User: A tryptophan sits among the small and greasy helix residues where this antibody Fv meets its target, a DUF982 domain-containing protein from an unclassified Mesorhizobium.

Target: MEGDVRHNISDVQAAREQLVQWTKRGPKWYLAAGACLASIDGKLPPHVARRAFIEAGIEEGTLLYDPEG

Starting Fv: VH: QVQLQQSGAELVKPGASVKLSCKASGYTFTDYQMQWVKQRPGQGLEWIGEIFPAIGLINYNQKFKGKATLTVDTSSSTAYMQLSSLTSEDSAVYYCANRQAVIDYWGQGTTLTVSS VL: DVVMTQTPLSLPVSLGDQASISCRSSQSLSDSLGPNPLHWYLQKPGQSPKLLIYKISNRASGVPDRFSGSGSGTDFTLKISRVEAEDLGVYFCSQSSILSATFGGGTKLEIK

In silico complex, binder last:
């Protein structure tokens, strides 16, 4: 979940690249996009961006629940 | 229906500060960014910045850093913009507007006049 | 920073004329997060701006079909097929990214 600072930044950049591909773009998507970009700029903790990204994934339908459960 | 109700006109002296308000209704306040836009008389629109109410994230136009401070009170669904160290160049109409994909709903504007 | 340049600054027309307003961006607007971020607003005298066209070519709710938007890359156009009195005012193009927005300088549509 929280890795070292370099790992968390890399996770956020990967999340940003995934967000680009999503199509529904509801409120959670815009929050996640803003949070990811701000986190990359050092203005927001990466874990805030990660939580926003998970909610956007649920909204898009790519992360409904943990299938490994 | 979405409504953004802005505070009334302000007349202030140079060097003072002012805090403008924008009360939102008709939507979930924390779902959408709140934008602020400046329009001087006879001039175009200048984007000041935005705030994401859910997380308090603020993005400023670099021109307005140090001039504008954006805040929200989520319990009252109200956004605020404080303008500091006022000069005549700050005399303008200031709009709030909500945003998701696009700036869609605008408040009625608040006229700020900075005069000795 | 993205600069939006509108032409003309003033567009005098007769009622019933076709009008065409140009907007050019300093950079391509087809970025990875917003492939069609160009929008148009109309501000009538004494009023707030109102969304007219979003994402290049989509009319906002209640906007008559005489308004159309087009363009790609850096060049965008708003057309009004038959100007009516209610169309008079200042038109702004705008781009928005996730972290910012910019507006063009405006085009005043007025009766000659």
């Amino acid at each position: 979940m929280e890795g070292d600072v370099r790992h968390n930044i890399s996770d956020v950049q990967a999340a940003r690249e995934q967000l680009v591909q999503w199509t529904k773009r509801g409120p959670k998507w815009y929050l996640a996009a803003g949070a990811c970009l701000a986190s990359i700029d050092g203005k927001l903790p990466p874990h805030v961006a990660r939580r926003a990204f998970i909610e956007a994934g649920i909204e898009e339908g790519t992360l409904l629940y943990d299938p490994e459960g | 229906q979405v409504q953004l109700q802005q505070s009334g006109a302000e007349l202030v002296k140079p060097g003072a500060s002012v805090k403008l308000s924008c009360k939102a209704s008709g939507y979930t306040f924390t779902d959408y960014q709140m934008q602020w836009v400046k329009q001087r008389p006879g001039q175009g629109l200048e984007w000041i910045g935005e705030i994401f109410p859910a997380i308090g994230l603020i993005n400023y136009n670099q021109k307005f850093k140090g001039k504008a401070t954006l805040t929200v009170d989520t319990s009252s669904s109200t956004a605020y913009m404080q303008l500091s160290s006022l000069t005549s160049e700050d005399s303008a109409v200031y709009y709030c507007a909500n945003r998701q994909a696009v700036i869609d709903y605008w408040g009625q504007g608040t006229t700020l006049t900075v005069s000795s | 920073d993205v600069v939006m340049t509108q032409t003309p600054l003033s567009l005098p027309v007769s009622l019933g004329d076709q009008a065409s307003i140009s907007c050019r961006s300093s950079q391509s607007l087809s970025d990875s997060l917003g492939p069609n971020p160009l929008h148009w607003y109309l501000q009538k005298p004494g009023q707030s701006p109102k969304l007219l066209i979003y994402k290049i070519s989509n009319r906002a709710s209640g906007v008559p079909d005489r308004f159309s938007g087009s363009g790609s890359g850096t060049d965008f156009t708003l057309k009004i097929s038959r100007v009516e009195a209610e169309d008079l005012g200042v038109y702004f193009c705008s781009q928005s990214s996730i972290l910012s927005a910019t507006f063009g300088g405006g085009t005043k549509l007025e009766i000659k």

How should I read the swaps?

Model: Every structure and binding verdict here comes from computation, not experiment. H: and L: mark the antibody's heavy and light chains; unprefixed residues, like that tryptophan, W29, are the target's. Numbering is sequential along each chain. Each round builds on the best design so far and is compared with it.

User: Hypothetically, would H:L57G make binding worse or better?

Model: Far worse, by prediction. The CDR-H2 leucine rests against G34 and A38, and glycine yields no reliable pose. Those tiny helix residues probably need a partner that supplies the bulk.

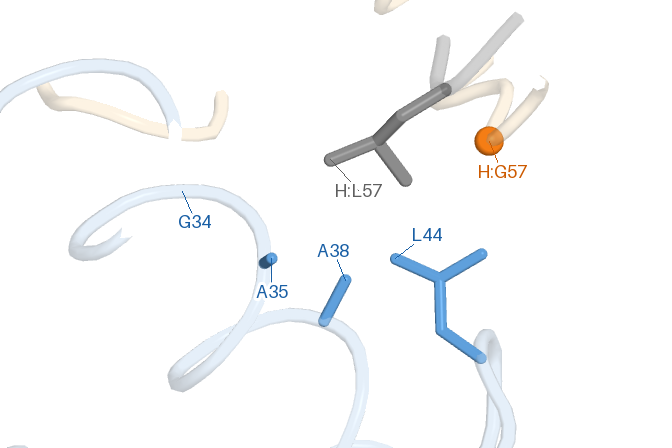
H:L57G near G34 and A38, with the old side chain gray, the new one orange and target residues blue. Throughout, dashed lines are the polar contacts of just the one model drawn; the discussion ignores those that don't recur across predictions.

User: Quick check on L:L33E: gain, loss, or wash?

Model: A predicted loss. This CDR-L1 leucine nestles against V20, W29 and L37, with a backbone hydrogen bond to R25. Glutamate only grazes R25 and W29, suggesting that charge suits this greasy patch poorly.

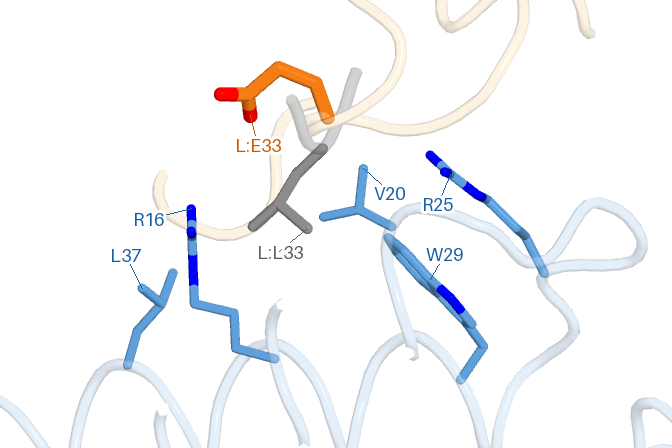
L:L33E beside V20, R25, W29 and L37.

User: True or false: H:D31Y would boost affinity.

Model: False; predicted affinity drops sharply. The CDR-H1 aspartate lies against P27, while tyrosine gives no trustworthy pose. The ring may be too bulky there.

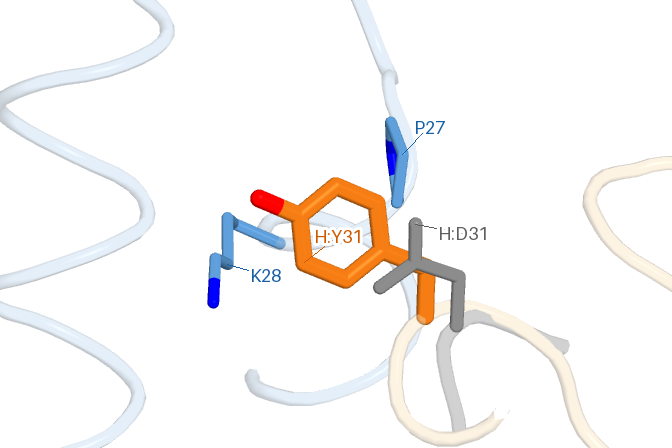
H:D31Y beside P27 and K28.

User: Would H:F52L hurt or help?

Model: It is expected to hurt badly. The CDR-H2 phenylalanine leans on L31, and with leucine no dependable pose emerges. Greasiness alone seems insufficient; the flat ring may matter.

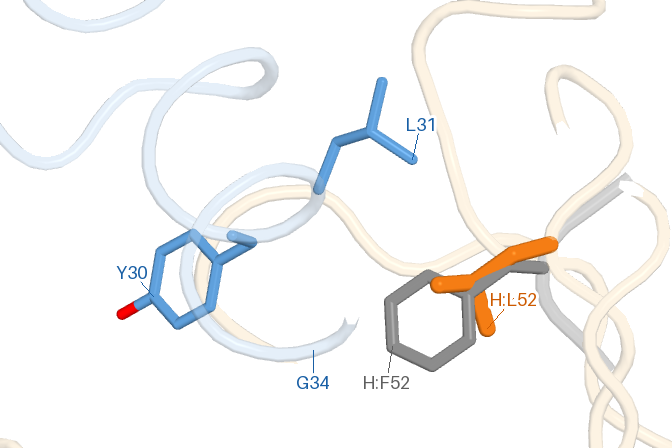
H:F52L near Y30, L31 and G34.

User: H:F52W/H:N59G/L:S32A/L:L33I: gain, loss, or wash?

Model: A computed loss. H:W52 spreads across Y30, L31 and G34, and L:I33 keeps the greasy patch. But hydrogen bonds disappear from H:59 to K43, L:32 to R16 and L:33 to R25, and CDR-L3 loses some packing. No single swap can be blamed.

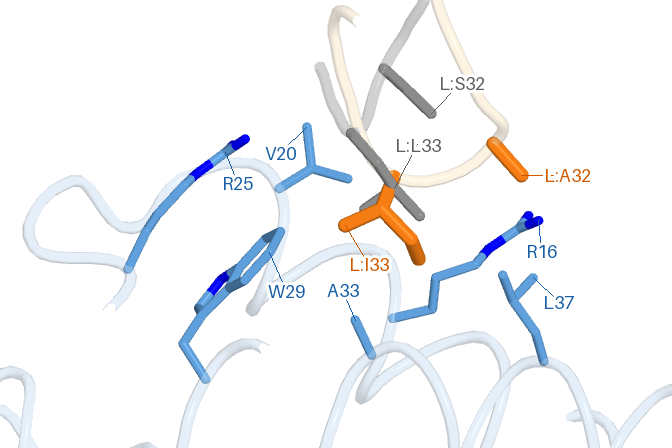
L:L33I and L:S32A near R16, V20, W29 and L37.

User: True or false: L:L33F raises affinity.

Model: True, predicted affinity goes up. Phenylalanine keeps leucine's contacts, including the R25 hydrogen bond, and adds R16, L19 and A33. It apparently fills the patch more completely, and it carries forward.

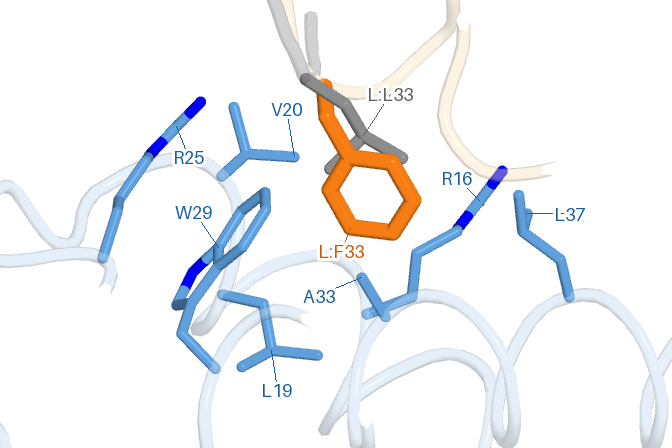
L:L33F among R16, L19, V20, W29, A33 and L37.

User: Would H:I55Y make things worse or better?

Model: Neither, in the prediction. Isoleucine in CDR-H2 touches L31 and V48. Tyrosine keeps both, reaches A35 and L44, and hydrogen-bonds to the L31 backbone. Why that brings no benefit is unclear, and isoleucine stays.

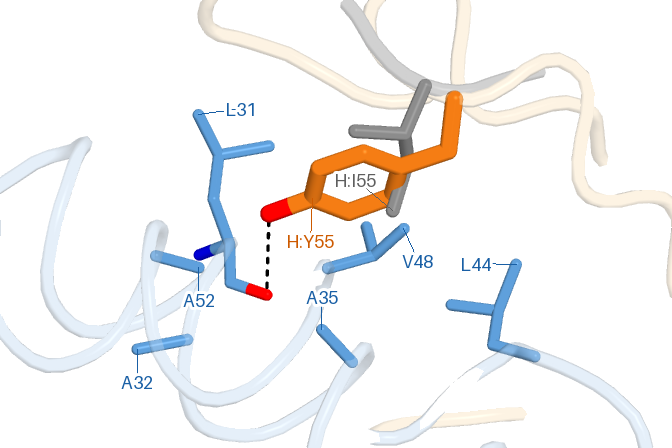
H:I55Y near L31, A35, L44 and V48.

User: Gain, loss, or wash for L:I98E?

Model: A large predicted loss. This CDR-L3 isoleucine sits against W29, Y30, A33 and L37; glutamate retains only L37. A carboxylate is probably a poor match for that nonpolar helix face.

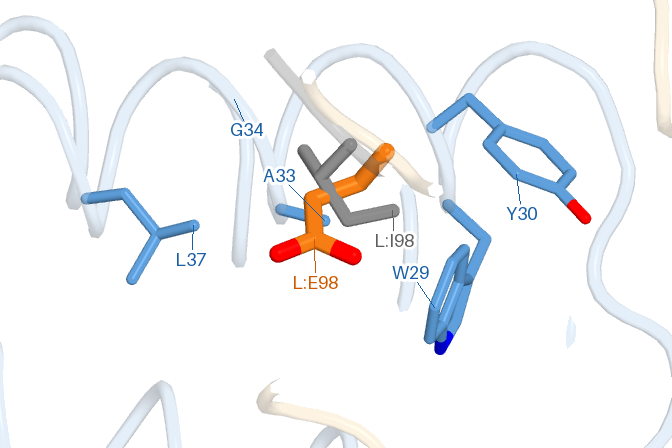
L:I98E facing W29, Y30, A33 and L37.

User: True or false: H:L57K strengthens binding.

Model: False; modelled binding is much weaker. Leucine's fit over G34 and A38 gives way to no credible pose. Lysine has length, but its charge may be unwelcome on this surface, close to K43.

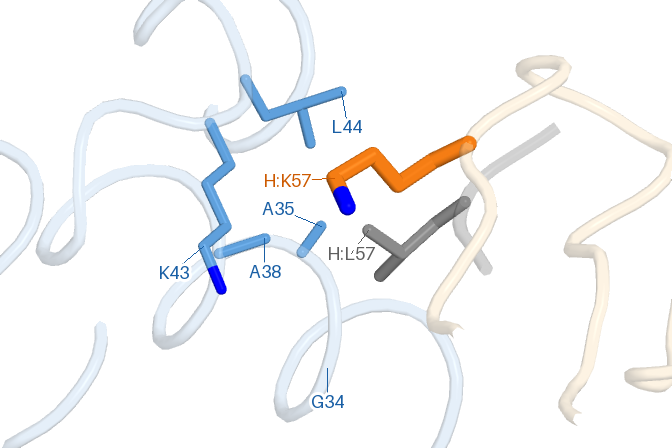
H:L57K near G34, A38 and K43.

User: And would H:L57Y be worse or better?

Model: Better, as predicted. Tyrosine keeps A38 and extends to loop residues K43 and L44, while H:F52 and L:L99 take over G34. An uncharged ring seems to bridge helix and loop well. This becomes the best design so far.

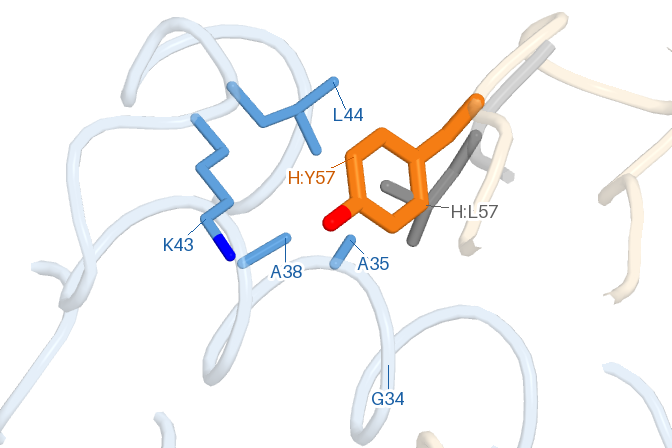
H:L57Y near G34, A38, K43 and L44.

User: Quick check on L:S32D: gain, loss, or wash?

Model: A computed wash. In the current model, this CDR-L1 serine only brushes R16, V20 and L37. Aspartate forms a salt bridge with R16, but shedding water may offset the attraction. Serine stays this round.

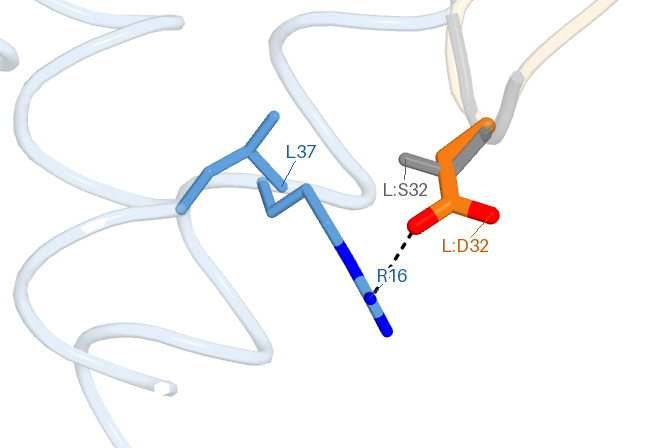
L:S32D beside R16 and L37.

User: True or false: H:A101E/L:S32D/L:L38F/L:S97R boosts affinity.

Model: True, expected affinity rises, and all four carry forward. H:E101 in CDR-H3 meets Y30 as alanine did, and L:D32 pairs with R16 and touches V20. Neither L:38 nor L:97 steadily contacts the target, before or after. Meanwhile H:D31 loses a salt bridge to K28, L:F33 loses L19, and L:I98 loses W29. The contacts don't explain the gain, and no one swap earns the credit.

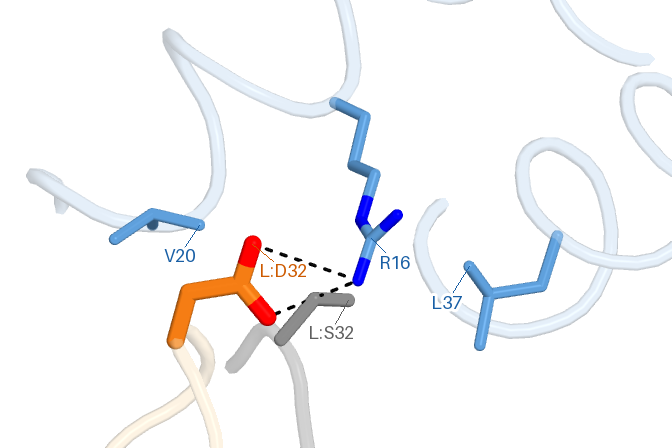
L:S32D near R16, V20 and L37.

User: Hypothetically, is L:F33P worse or better?

Model: Far worse, the model predicts. Phenylalanine covers the patch around W29 and hydrogen-bonds to R25. Proline reaches only V20 and Q21, and the pose shifts. It lacks both the large ring and a backbone NH, and may also bend the loop.

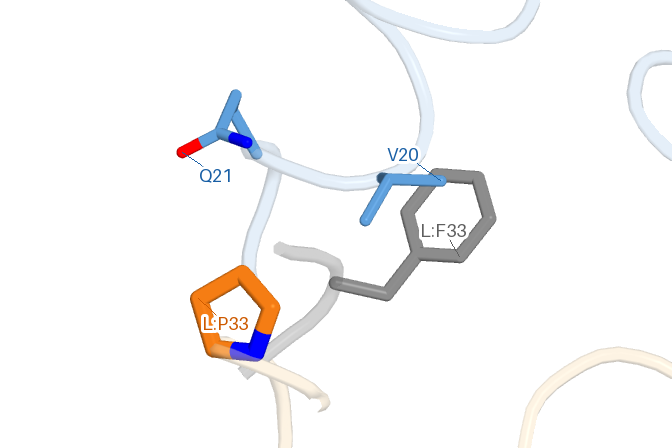
L:F33P near V20 and Q21, with the old binder laid onto the new pose.

User: H:Y57K: gain, loss, or wash?

Model: A heavy predicted loss. Tyrosine spans A38, K43 and L44, whereas lysine again produces no reliable pose, consistent with positive charge being unwelcome here.

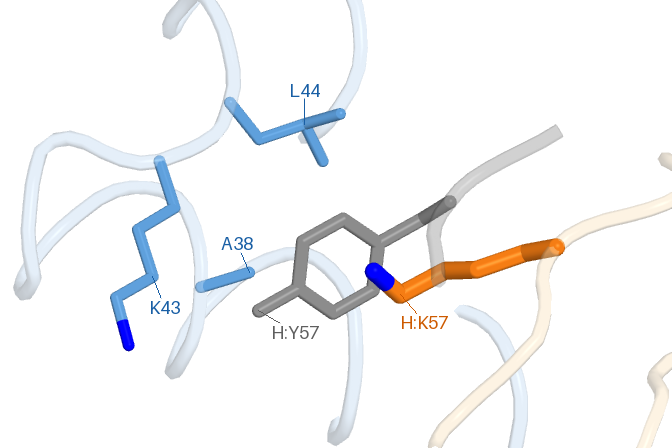
H:Y57K beside A38, K43 and L44.

User: True or false: L:D32A improves affinity.

Model: False; computed affinity stays about level. Alanine gives up the R16 salt bridge and only skims V20, so that pairing appears dispensable. Aspartate stays.

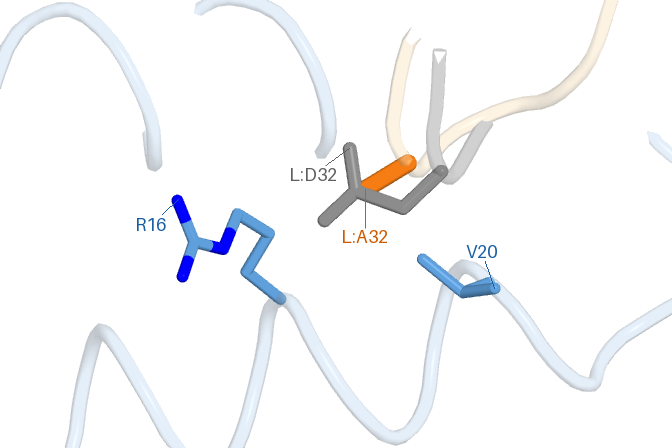
L:D32A beside R16 and V20.

User: Would H:E101D hurt or help?

Model: Neither, by prediction. The shorter acid still rests against Y30, so exact length seems unimportant. Glutamate is retained.

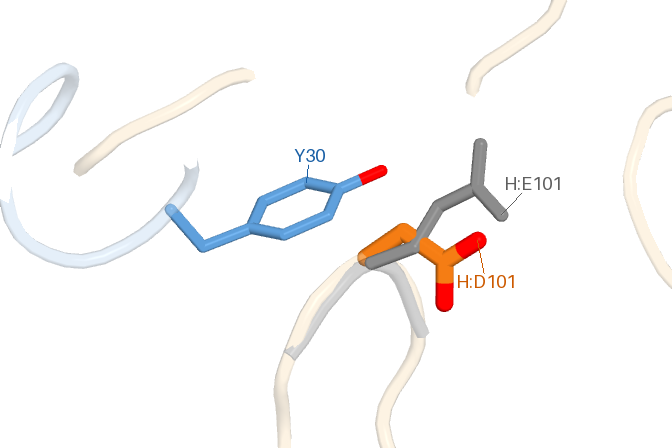
H:E101D beside Y30.

User: Gain, loss, or wash for H:D31E/H:A54V/H:Y57W/L:D32E?

Model: A large modelled loss. Both glutamates keep their predecessors' contacts, and H:W57 holds A38 and L44 while hydrogen-bonding to the K43 backbone. However, H:V54 loses alanine's contact with L31, and H:I55 lets go of L31 too. CDR-H2 may be crowded, but this round isolates no cause.

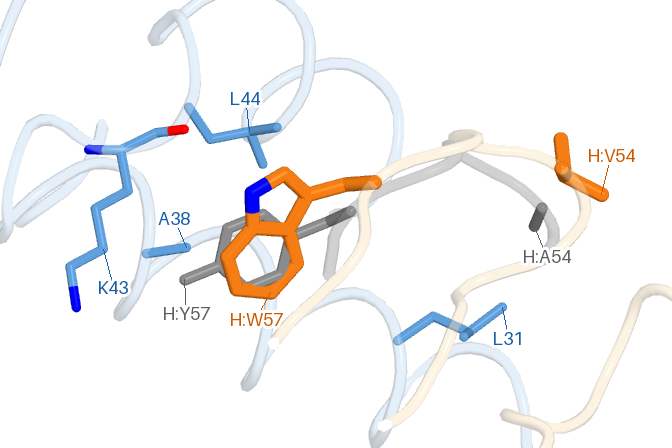
H:Y57W and H:A54V near L31, A38, K43 and L44.

User: Which design comes out best overall?

Model: The one carrying H:L57Y/H:A101E/L:S32D/L:L33F/L:L38F/L:S97R. It is predicted to bind far better than the start, with a confidently modelled interface.

Final Fv: VH: QVQLQQSGAELVKPGASVKLSCKASGYTFTDYQMQWVKQRPGQGLEWIGEIFPAIGYINYNQKFKGKATLTVDTSSSTAYMQLSSLTSEDSAVYYCANRQEVIDYWGQGTTLTVSS VL: DVVMTQTPLSLPVSLGDQASISCRSSQSLSDDFGPNPFHWYLQKPGQSPKLLIYKISNRASGVPDRFSGSGSGTDFTLKISRVEAEDLGVYFCSQSRILSATFGGGTKLEIK

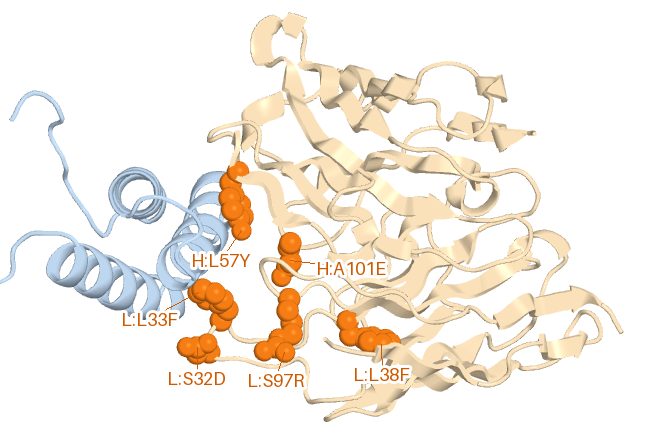
The final complex, with the target pale blue, the binder pale orange and side chains differing from the start as orange spheres.

User: So what does this target want from a binder?

Model: The predictions favor uncharged, well-fitted side chains along its helices. They prefer phenylalanine at L:33, against V20, W29, A33 and L37, and tyrosine at H:57, spanning A38, K43 and L44. They also favor keeping phenylalanine at H:52 over L31 and G34, and a hydrophobic residue like isoleucine at L:98 against Y30, A33 and L37.

There is more latitude elsewhere: H:55 accepts isoleucine or tyrosine, H:101 either acid, and L:32 serine, alanine or aspartate. An added salt bridge or hydrogen bond need not improve predicted binding.

The computed outcomes argue against glutamate at L:33 or L:98, proline at L:33, glycine or lysine at H:57, leucine at H:52, and tyrosine in place of the small aspartate at H:31.